Mutating a Nanobody Against a DUF4183 Domain-Containing Protein

The target is a DUF4183 domain-containing protein: MAYVKDYDLYIRQKVGPSLPGTGLGNVTLEILGGADGINKIFQLSAPANFLQLYKNGLFMTPGPDYDYVFDGSTITFNEPPGAGAVITALCWRV

The starting nanobody, numbered sequentially along its chain: DVQLQASGGGSVQAGGSLRLSCVASQNILDFKTSGWYRQVPGSQRERVALIAGDSTNYAGSVEGRFTISRDNAKNSIYLQMNNLKPEDSAVYYCRAFYYTLYWGQGTQVTVSS

Predicted complex (target, then binder):
């Protein structure tokens, strides 16, 4: 453990960024299965207020005219991801 | 504005079948995802079946028993429900999504043991 000399930084380490109920809520990352070159529809494990979606590490652009739409639980790609694509969802829940 | 009209609910004995219909006021192909949700009193609406293009998606509890389909000429989606169980009793809602969610009025399905 690195020693923190600044008292303000020492206090922040003791209380930590994990304190609940003050803005952001829970942030999770999950890898979604089902990319087979045909399937457009992917489900989160639980509803989320907001997400960032990545296909093989590339940020996907939300919107009906872009890469996918998201309704809070379901992700629908405009074009089915290729077989073996790694779909990663970074989700915010409040 | 988009209007969705759901119909086809009713009462059946366990093991029976029903077919739900939902007619959209505009071209159903304009939506990115369409489908069916259900709700029992005191619970949140839960996904039953979704369709997007040729892709379909089912809740695990209904897979193999329910089939979603689309008739583009009639601007309609359907839910064929076979081998119904008492646990399937709920108000069924059709839903369409593009930029926002559009919900139809519910149709009651009641399955007696």
């Amino acid at each position: 453990m690195a020693y923190v000399k600044d008292y303000d930084l020492y206090i922040r380490q003791k209380v930590g960024p994990s304190l609940p109920g003050t803005g952001l809520g829970n942030v999770t990352l999950e890898i979604l299965g089902g990319a087979d070159g045909i399937n457009k529809i992917f489900q989160l494990s639980a509803p989320a207020n907001f997400l960032q979606l990545y296909k093989n590490g590339l940020f996907m652009t939300p919107g009906p005219d872009y890469d996918y739409v998201f309704d809070g639980s379901t992700i629908t790609f405009n074009e089915p991801p290729g077989a073996g694509a790694v779909i990663t969802a970074l989700c915010w829940r409040v | 504005d988009v209007q969705l009209q759901a119909s086809g609910g009713g009462s059946v004995q366990a093991g029976g079948s029903l077919r739900l219909s939902c007619v959209a006021s505009q071209n159903i192909l304009d939506f990115k995802t369409s489908g069916w949700y259900r709700q029992v009193p005191g619970s949140q609406r839960e996904r039953v079946a979704l369709i997007a293009g040729d892709s379909t998606n089912y809740a695990g509890s209904v897979e193999g028993r329910f089939t979603i389909s689309r008739d583009n000429a009639k601007n309609s989606i359907y839910l064929q429900m076979n081998n119904l169980k008492p646990e399937d009793s709920a108000v069924y809602y059709c839903r369409a999504f593009y930029y926002t969610l559009y919900w139809g009025q519910g149709t009651q399905v009641t399955v007696s043991s």

All structures and outcomes here are predicted rather than measured, and real binding may differ.

Problem: In the binder's CDR3, R95 forms a salt bridge with target D71, and F97 lies against target V69, F70 and D71. Is R95E+F97L a stronger binder than the starting design, our incumbent?

Solution: No, it is predicted to be much weaker, and no reliable complex emerges. Glutamate may repel target D71, though F97L could share the blame.

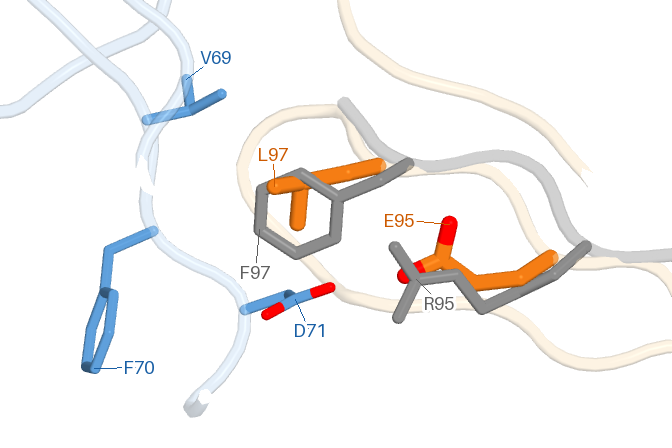
R95E+F97L beside target V69, F70 and D71, with old side chains gray, new ones orange and target residues blue. These views use one predicted model apiece and draw its polar contacts as dashes; the description keeps to bonds found in a majority of the models.

Problem: T33 in CDR1 hydrogen-bonds to target T76. Evaluate the effect of T33R on affinity.

Solution: Predicted affinity falls sharply, and the binder's placement becomes uncertain. Arginine is probably too large for this spot.

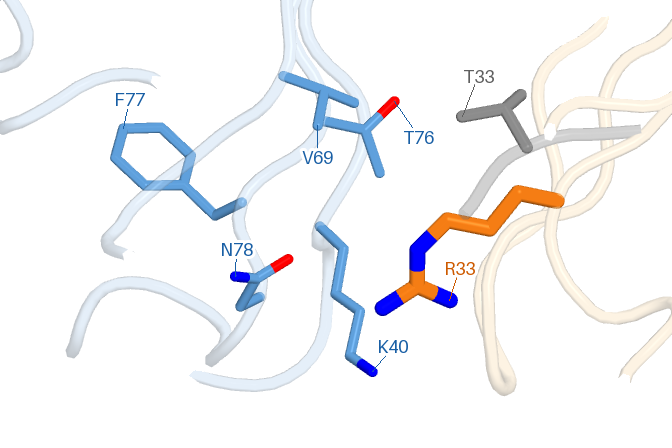
T33R overlaid on the earlier pose, near target K40, V69 and T76.

Problem: K32 in CDR1 rests against target P64 and V69 and hydrogen-bonds to that proline's backbone. True or false: K32I would outperform the incumbent.

Solution: False, it is expected to underperform. I32 touches target V69 and T76 but gives up P64, and the lost hydrogen bond likely outweighs the new packing.

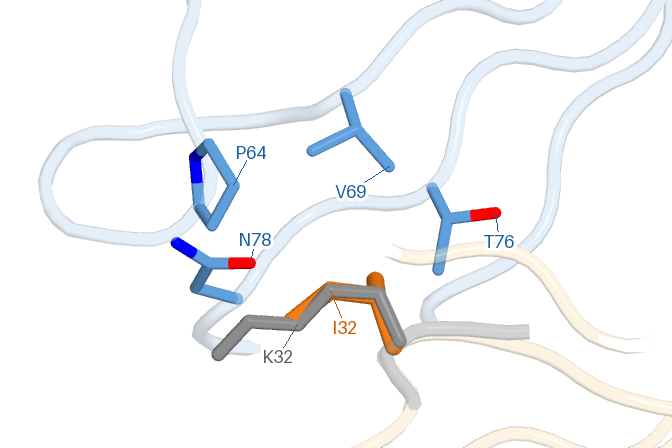
K32I beside target P64, V69 and T76.

Problem: N57 in CDR2 touches target I41 and Q43, hydrogen-bonding to the latter, while Y99 in CDR3 leans on target P64. How would N57Y+Y99L change engagement?

Solution: Modelled engagement weakens greatly, leaving no dependable pose. Tyrosine may disrupt the bond to target Q43, but the mutations' effects cannot be separated.

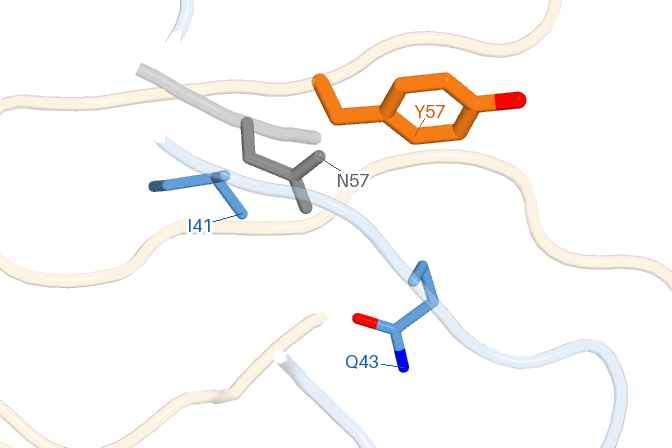
N57Y beside target I41 and Q43.

Problem: T56 in CDR2 grazes target I41, and binder F97 covers target V69, F70 and D71. Can you tell me whether T56R+F97I damages the interface?

Solution: No, predicted binding benefits, and this variant becomes the incumbent. R56 makes no lasting contact, and I97 keeps only target V69. Binder Y37 gains a hydrogen bond to target D71, Y99 reaches target D65, and Y98 leaves target P64. The smaller isoleucine may let its neighbours settle closer, though neither mutation is tested alone.

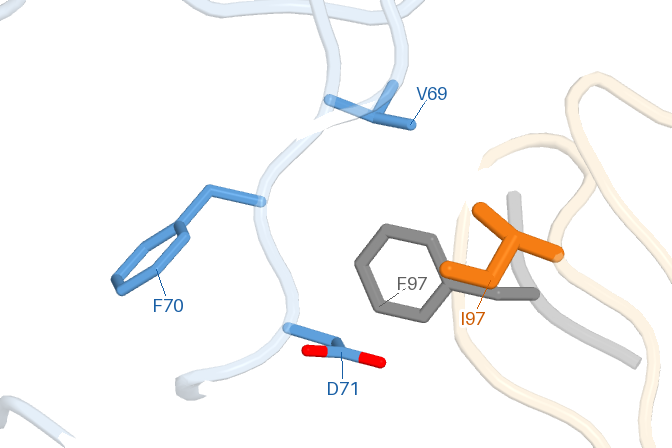
F97I beside target V69, F70 and D71.

Problem: In CDR2, G53 brushes target K40, while N57 touches target I41 and hydrogen-bonds to target Q43. Is G53W+N57L stronger than the incumbent?

Solution: No, it is computed to be far weaker, with no convincing placement. Tryptophan may crowd the loop, and leucine's side chain cannot hydrogen-bond.

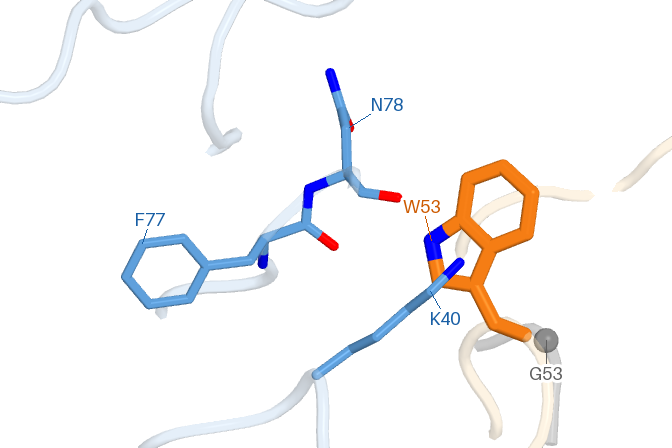
G53W overlaid on the earlier pose, near target K40, F77 and N78.

Problem: I51 in CDR2 skims target I41, N57 holds target I41 and Q43, and R95 pairs with target D71. Evaluate the effect of I51F+N57G+R95I on affinity.

Solution: Expected affinity drops steeply, and the pose is unresolved. Removing polar links from both CDR2 and CDR3 is a plausible cause, although I51F may contribute.

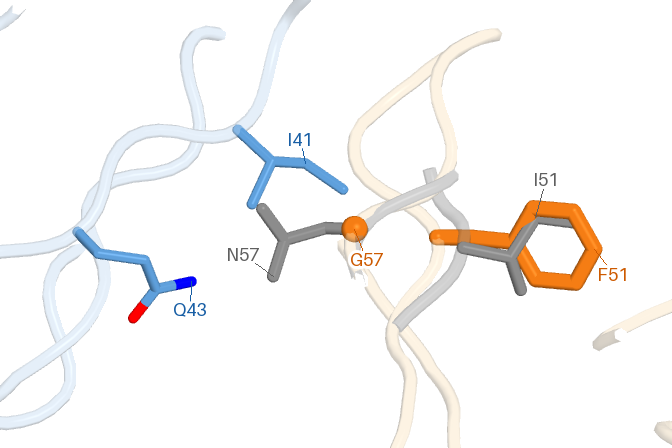
I51F+N57G overlaid on the earlier pose, near target I41 and Q43.

Problem: Consider the salt bridge from binder R95 to target D71. True or false: R95H would outperform the incumbent.

Solution: False, it is predicted to underperform. H95 hydrogen-bonds to target D71, binder I97 and L101 close in on that aspartate, and Y37 gains a hydrogen bond to target T74. Even so, the shorter, mostly neutral histidine apparently cannot replace a charge pair.

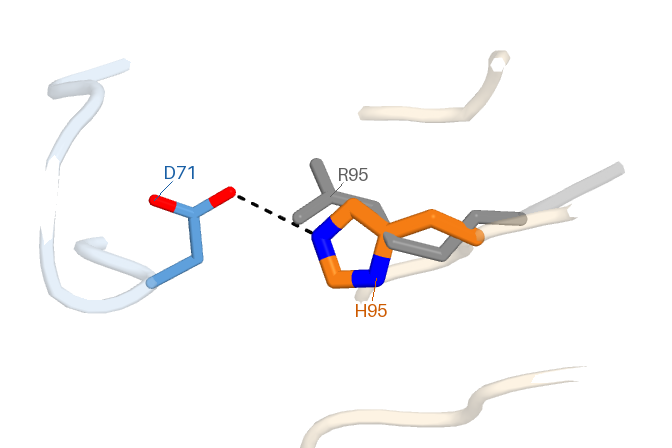
R95H beside target D71.

Problem: Binder I51 grazes target I41, while in CDR3 R95 pairs with target D71 and L101 just reaches it. How would I51M+R95F+L101A change engagement?

Solution: Predicted engagement weakens severely. M51 still grazes target I41, F95 hardly meets target D71, and A101 has no stable partner. The lost salt bridge is the likeliest cause, given the previous step.

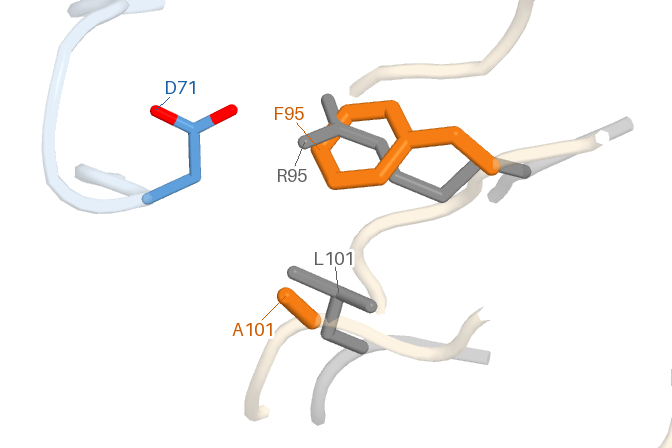
R95F+L101A beside target D71.

Problem: In the incumbent, T33 only brushes target T76. Can you tell me whether T33V damages the interface?

Solution: No, binding is expected to benefit, and the mutation is kept. V33 sits against target T76, while binder S55 trades a hydrogen bond to target I38's backbone for one to target N39. Valine replaces a hydroxyl with a methyl, which probably suits this snug site.

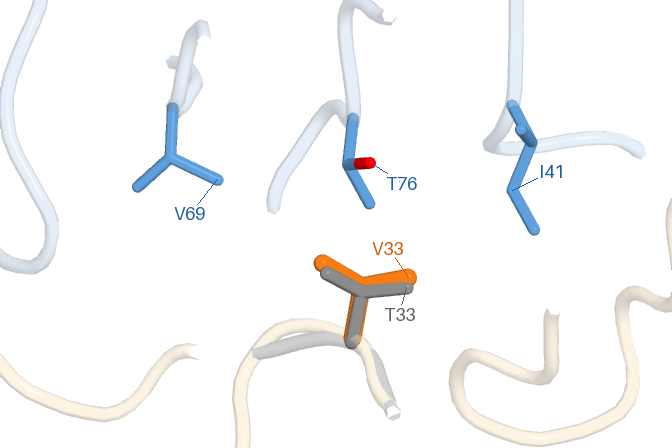
T33V near target I41, V69 and T76, with the old binder overlaid on the new pose.

Problem: S55 in CDR2 nestles against target N39, K40 and I41, hydrogen-bonding to the asparagine and the lysine's backbone. R95 pairs with target D71. Is S55T+R95Y stronger than the incumbent?

Solution: No, it is modelled as much weaker and finds no trustworthy pose. Tyrosine cannot supply the salt bridge, and threonine's extra methyl might crowd the target loop.

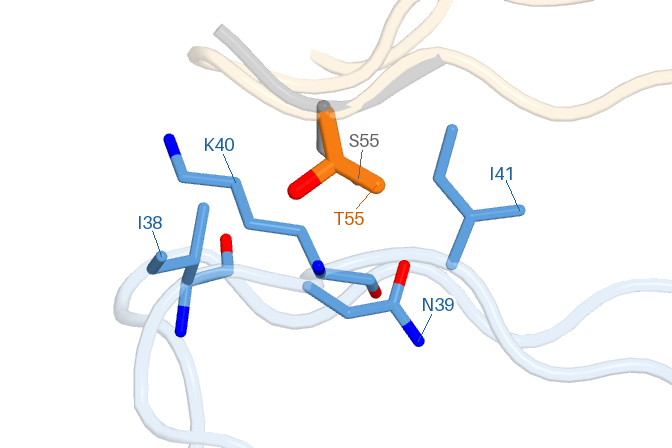
S55T overlaid on the earlier pose, near target I38, N39, K40 and I41.

Problem: Binder V33 rests on target T76, and A52 in CDR2 on target K40 and I41. Evaluate the effect of V33T+A52G on affinity.

Solution: Computed affinity decreases greatly, with no settled pose. V33T merely restores the previous incumbent, which docks, so suspicion falls on A52G. Glycine removes a packing methyl and may loosen the loop.

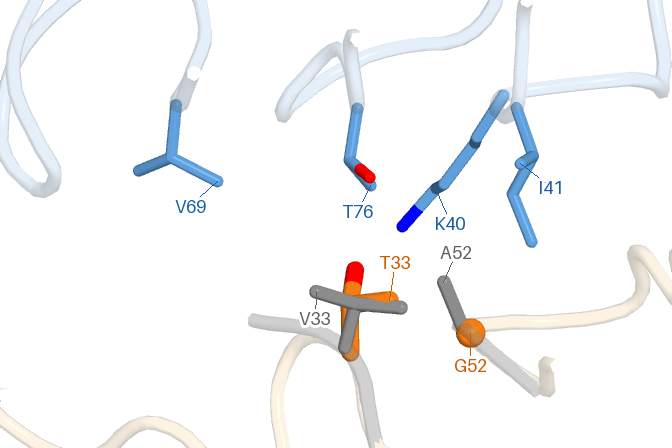
V33T+A52G overlaid on the earlier pose, near target K40, I41, V69 and T76.

Problem: L29 in CDR1 makes no consistent contact with the target. True or false: L29S would outperform the incumbent.

Solution: False, the prediction is roughly a tie, and the incumbent stays. S29 also lacks a partner, which presumably explains the indifference.

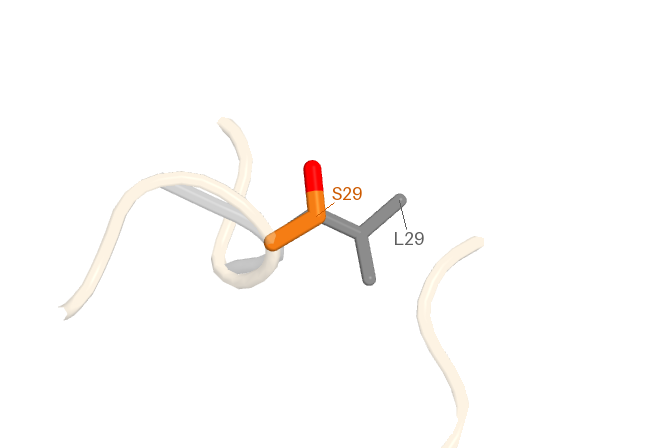
L29S, with no target residue close enough to draw.

Problem: Binder L29, along with T100 and L101 in CDR3, currently has no persistent target contact. How would L29S+T100E+L101I change engagement?

Solution: Predicted engagement strengthens, and all three mutations carry forward. I101 presses against target D71, while S29 and E100 remain unengaged. Since L29S alone is neutral, the gain probably comes from CDR3, perhaps through the new packing, though T100E cannot be excluded.

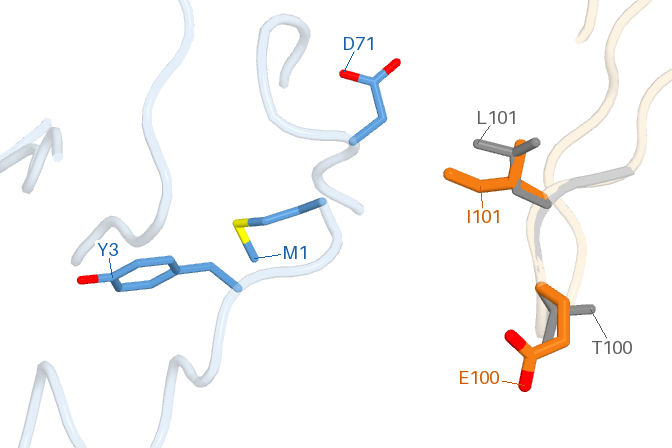
T100E+L101I with target M1, Y3 and D71.

Problem: In CDR2, L50 lies against target I41 and T74, and A52 against target K40 and I41. Can you tell me whether L50D+A52Y damages the interface?

Solution: Yes, predicted binding suffers badly, and no credible pose remains. Aspartate would put charge against the hydrophobic target I41, and tyrosine may not fit in alanine's space.

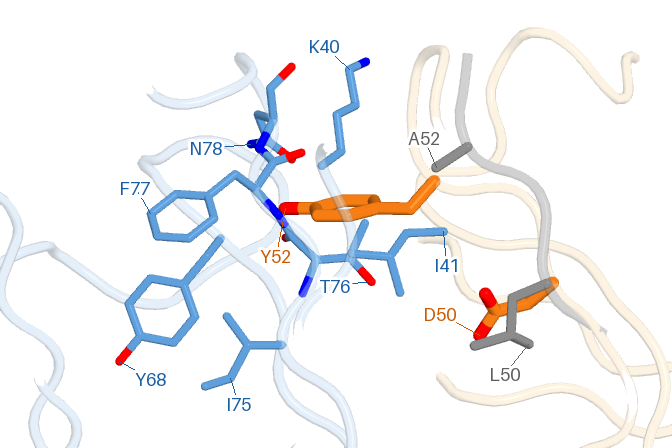
L50D+A52Y overlaid on the earlier pose, near target K40, I41 and I75 to N78.

Problem: Binder V33 contacts target T76, while N57 touches target I41 and hydrogen-bonds to target Q43. Is V33M+N57S stronger than the incumbent?

Solution: No, it is expected to be far weaker. M33 keeps target T76 and S57 keeps target I41, but its bond to target Q43 is gone. Binder Y37 loses its bond to target D71, and S55 switches from target N39 to target I38's backbone. Serine may be too short, and methionine may push the binder out of position.

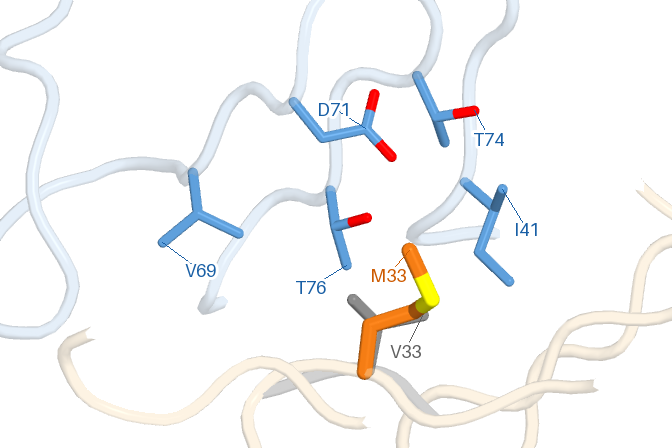
V33M with target I41, V69, D71, T74 and T76.

The best design carries L29S+T33V+T56R+F97I+T100E+L101I and is predicted to bind far better than the start, with a confidently modelled interface: DVQLQASGGGSVQAGGSLRLSCVASQNISDFKVSGWYRQVPGSQRERVALIAGDSRNYAGSVEGRFTISRDNAKNSIYLQMNNLKPEDSAVYYCRAIYYEIYWGQGTQVTVSS

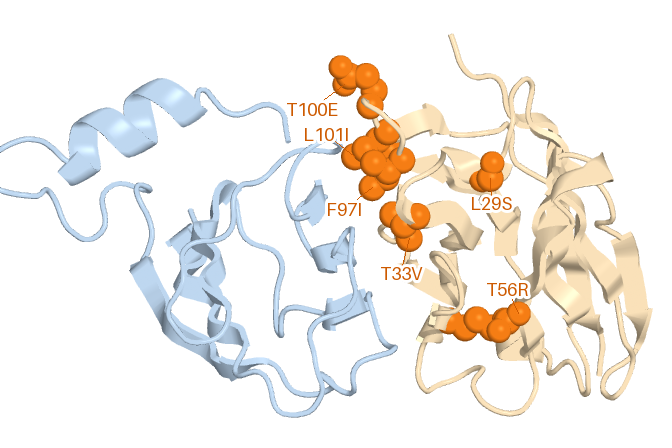
The final complex, with the target pale blue, the binder pale orange and mutated side chains as orange spheres.

What, then, does this target want? The predictions favor arginine at binder position 95 to pair with target D71, flanked by a hydrogen bond from framework Y37 and packing from I101. Around target I41 they favor hydrophobic L50 and small A52, with S55 bonding to the target's N39 and K40, and N57 and framework R47 bonding to target Q43. Compact, branched V33 and I97 suit target T76 and V69 respectively, while K32 bonds to target P64's backbone and Y99 to target D65.

The predictions argue against removing the positive charge at binder position 95, replacing K32 with isoleucine, or putting a long side chain at 33. Every variant that alters L50, A52, S55 or N57 also fares far worse, although those changes always come with other mutations.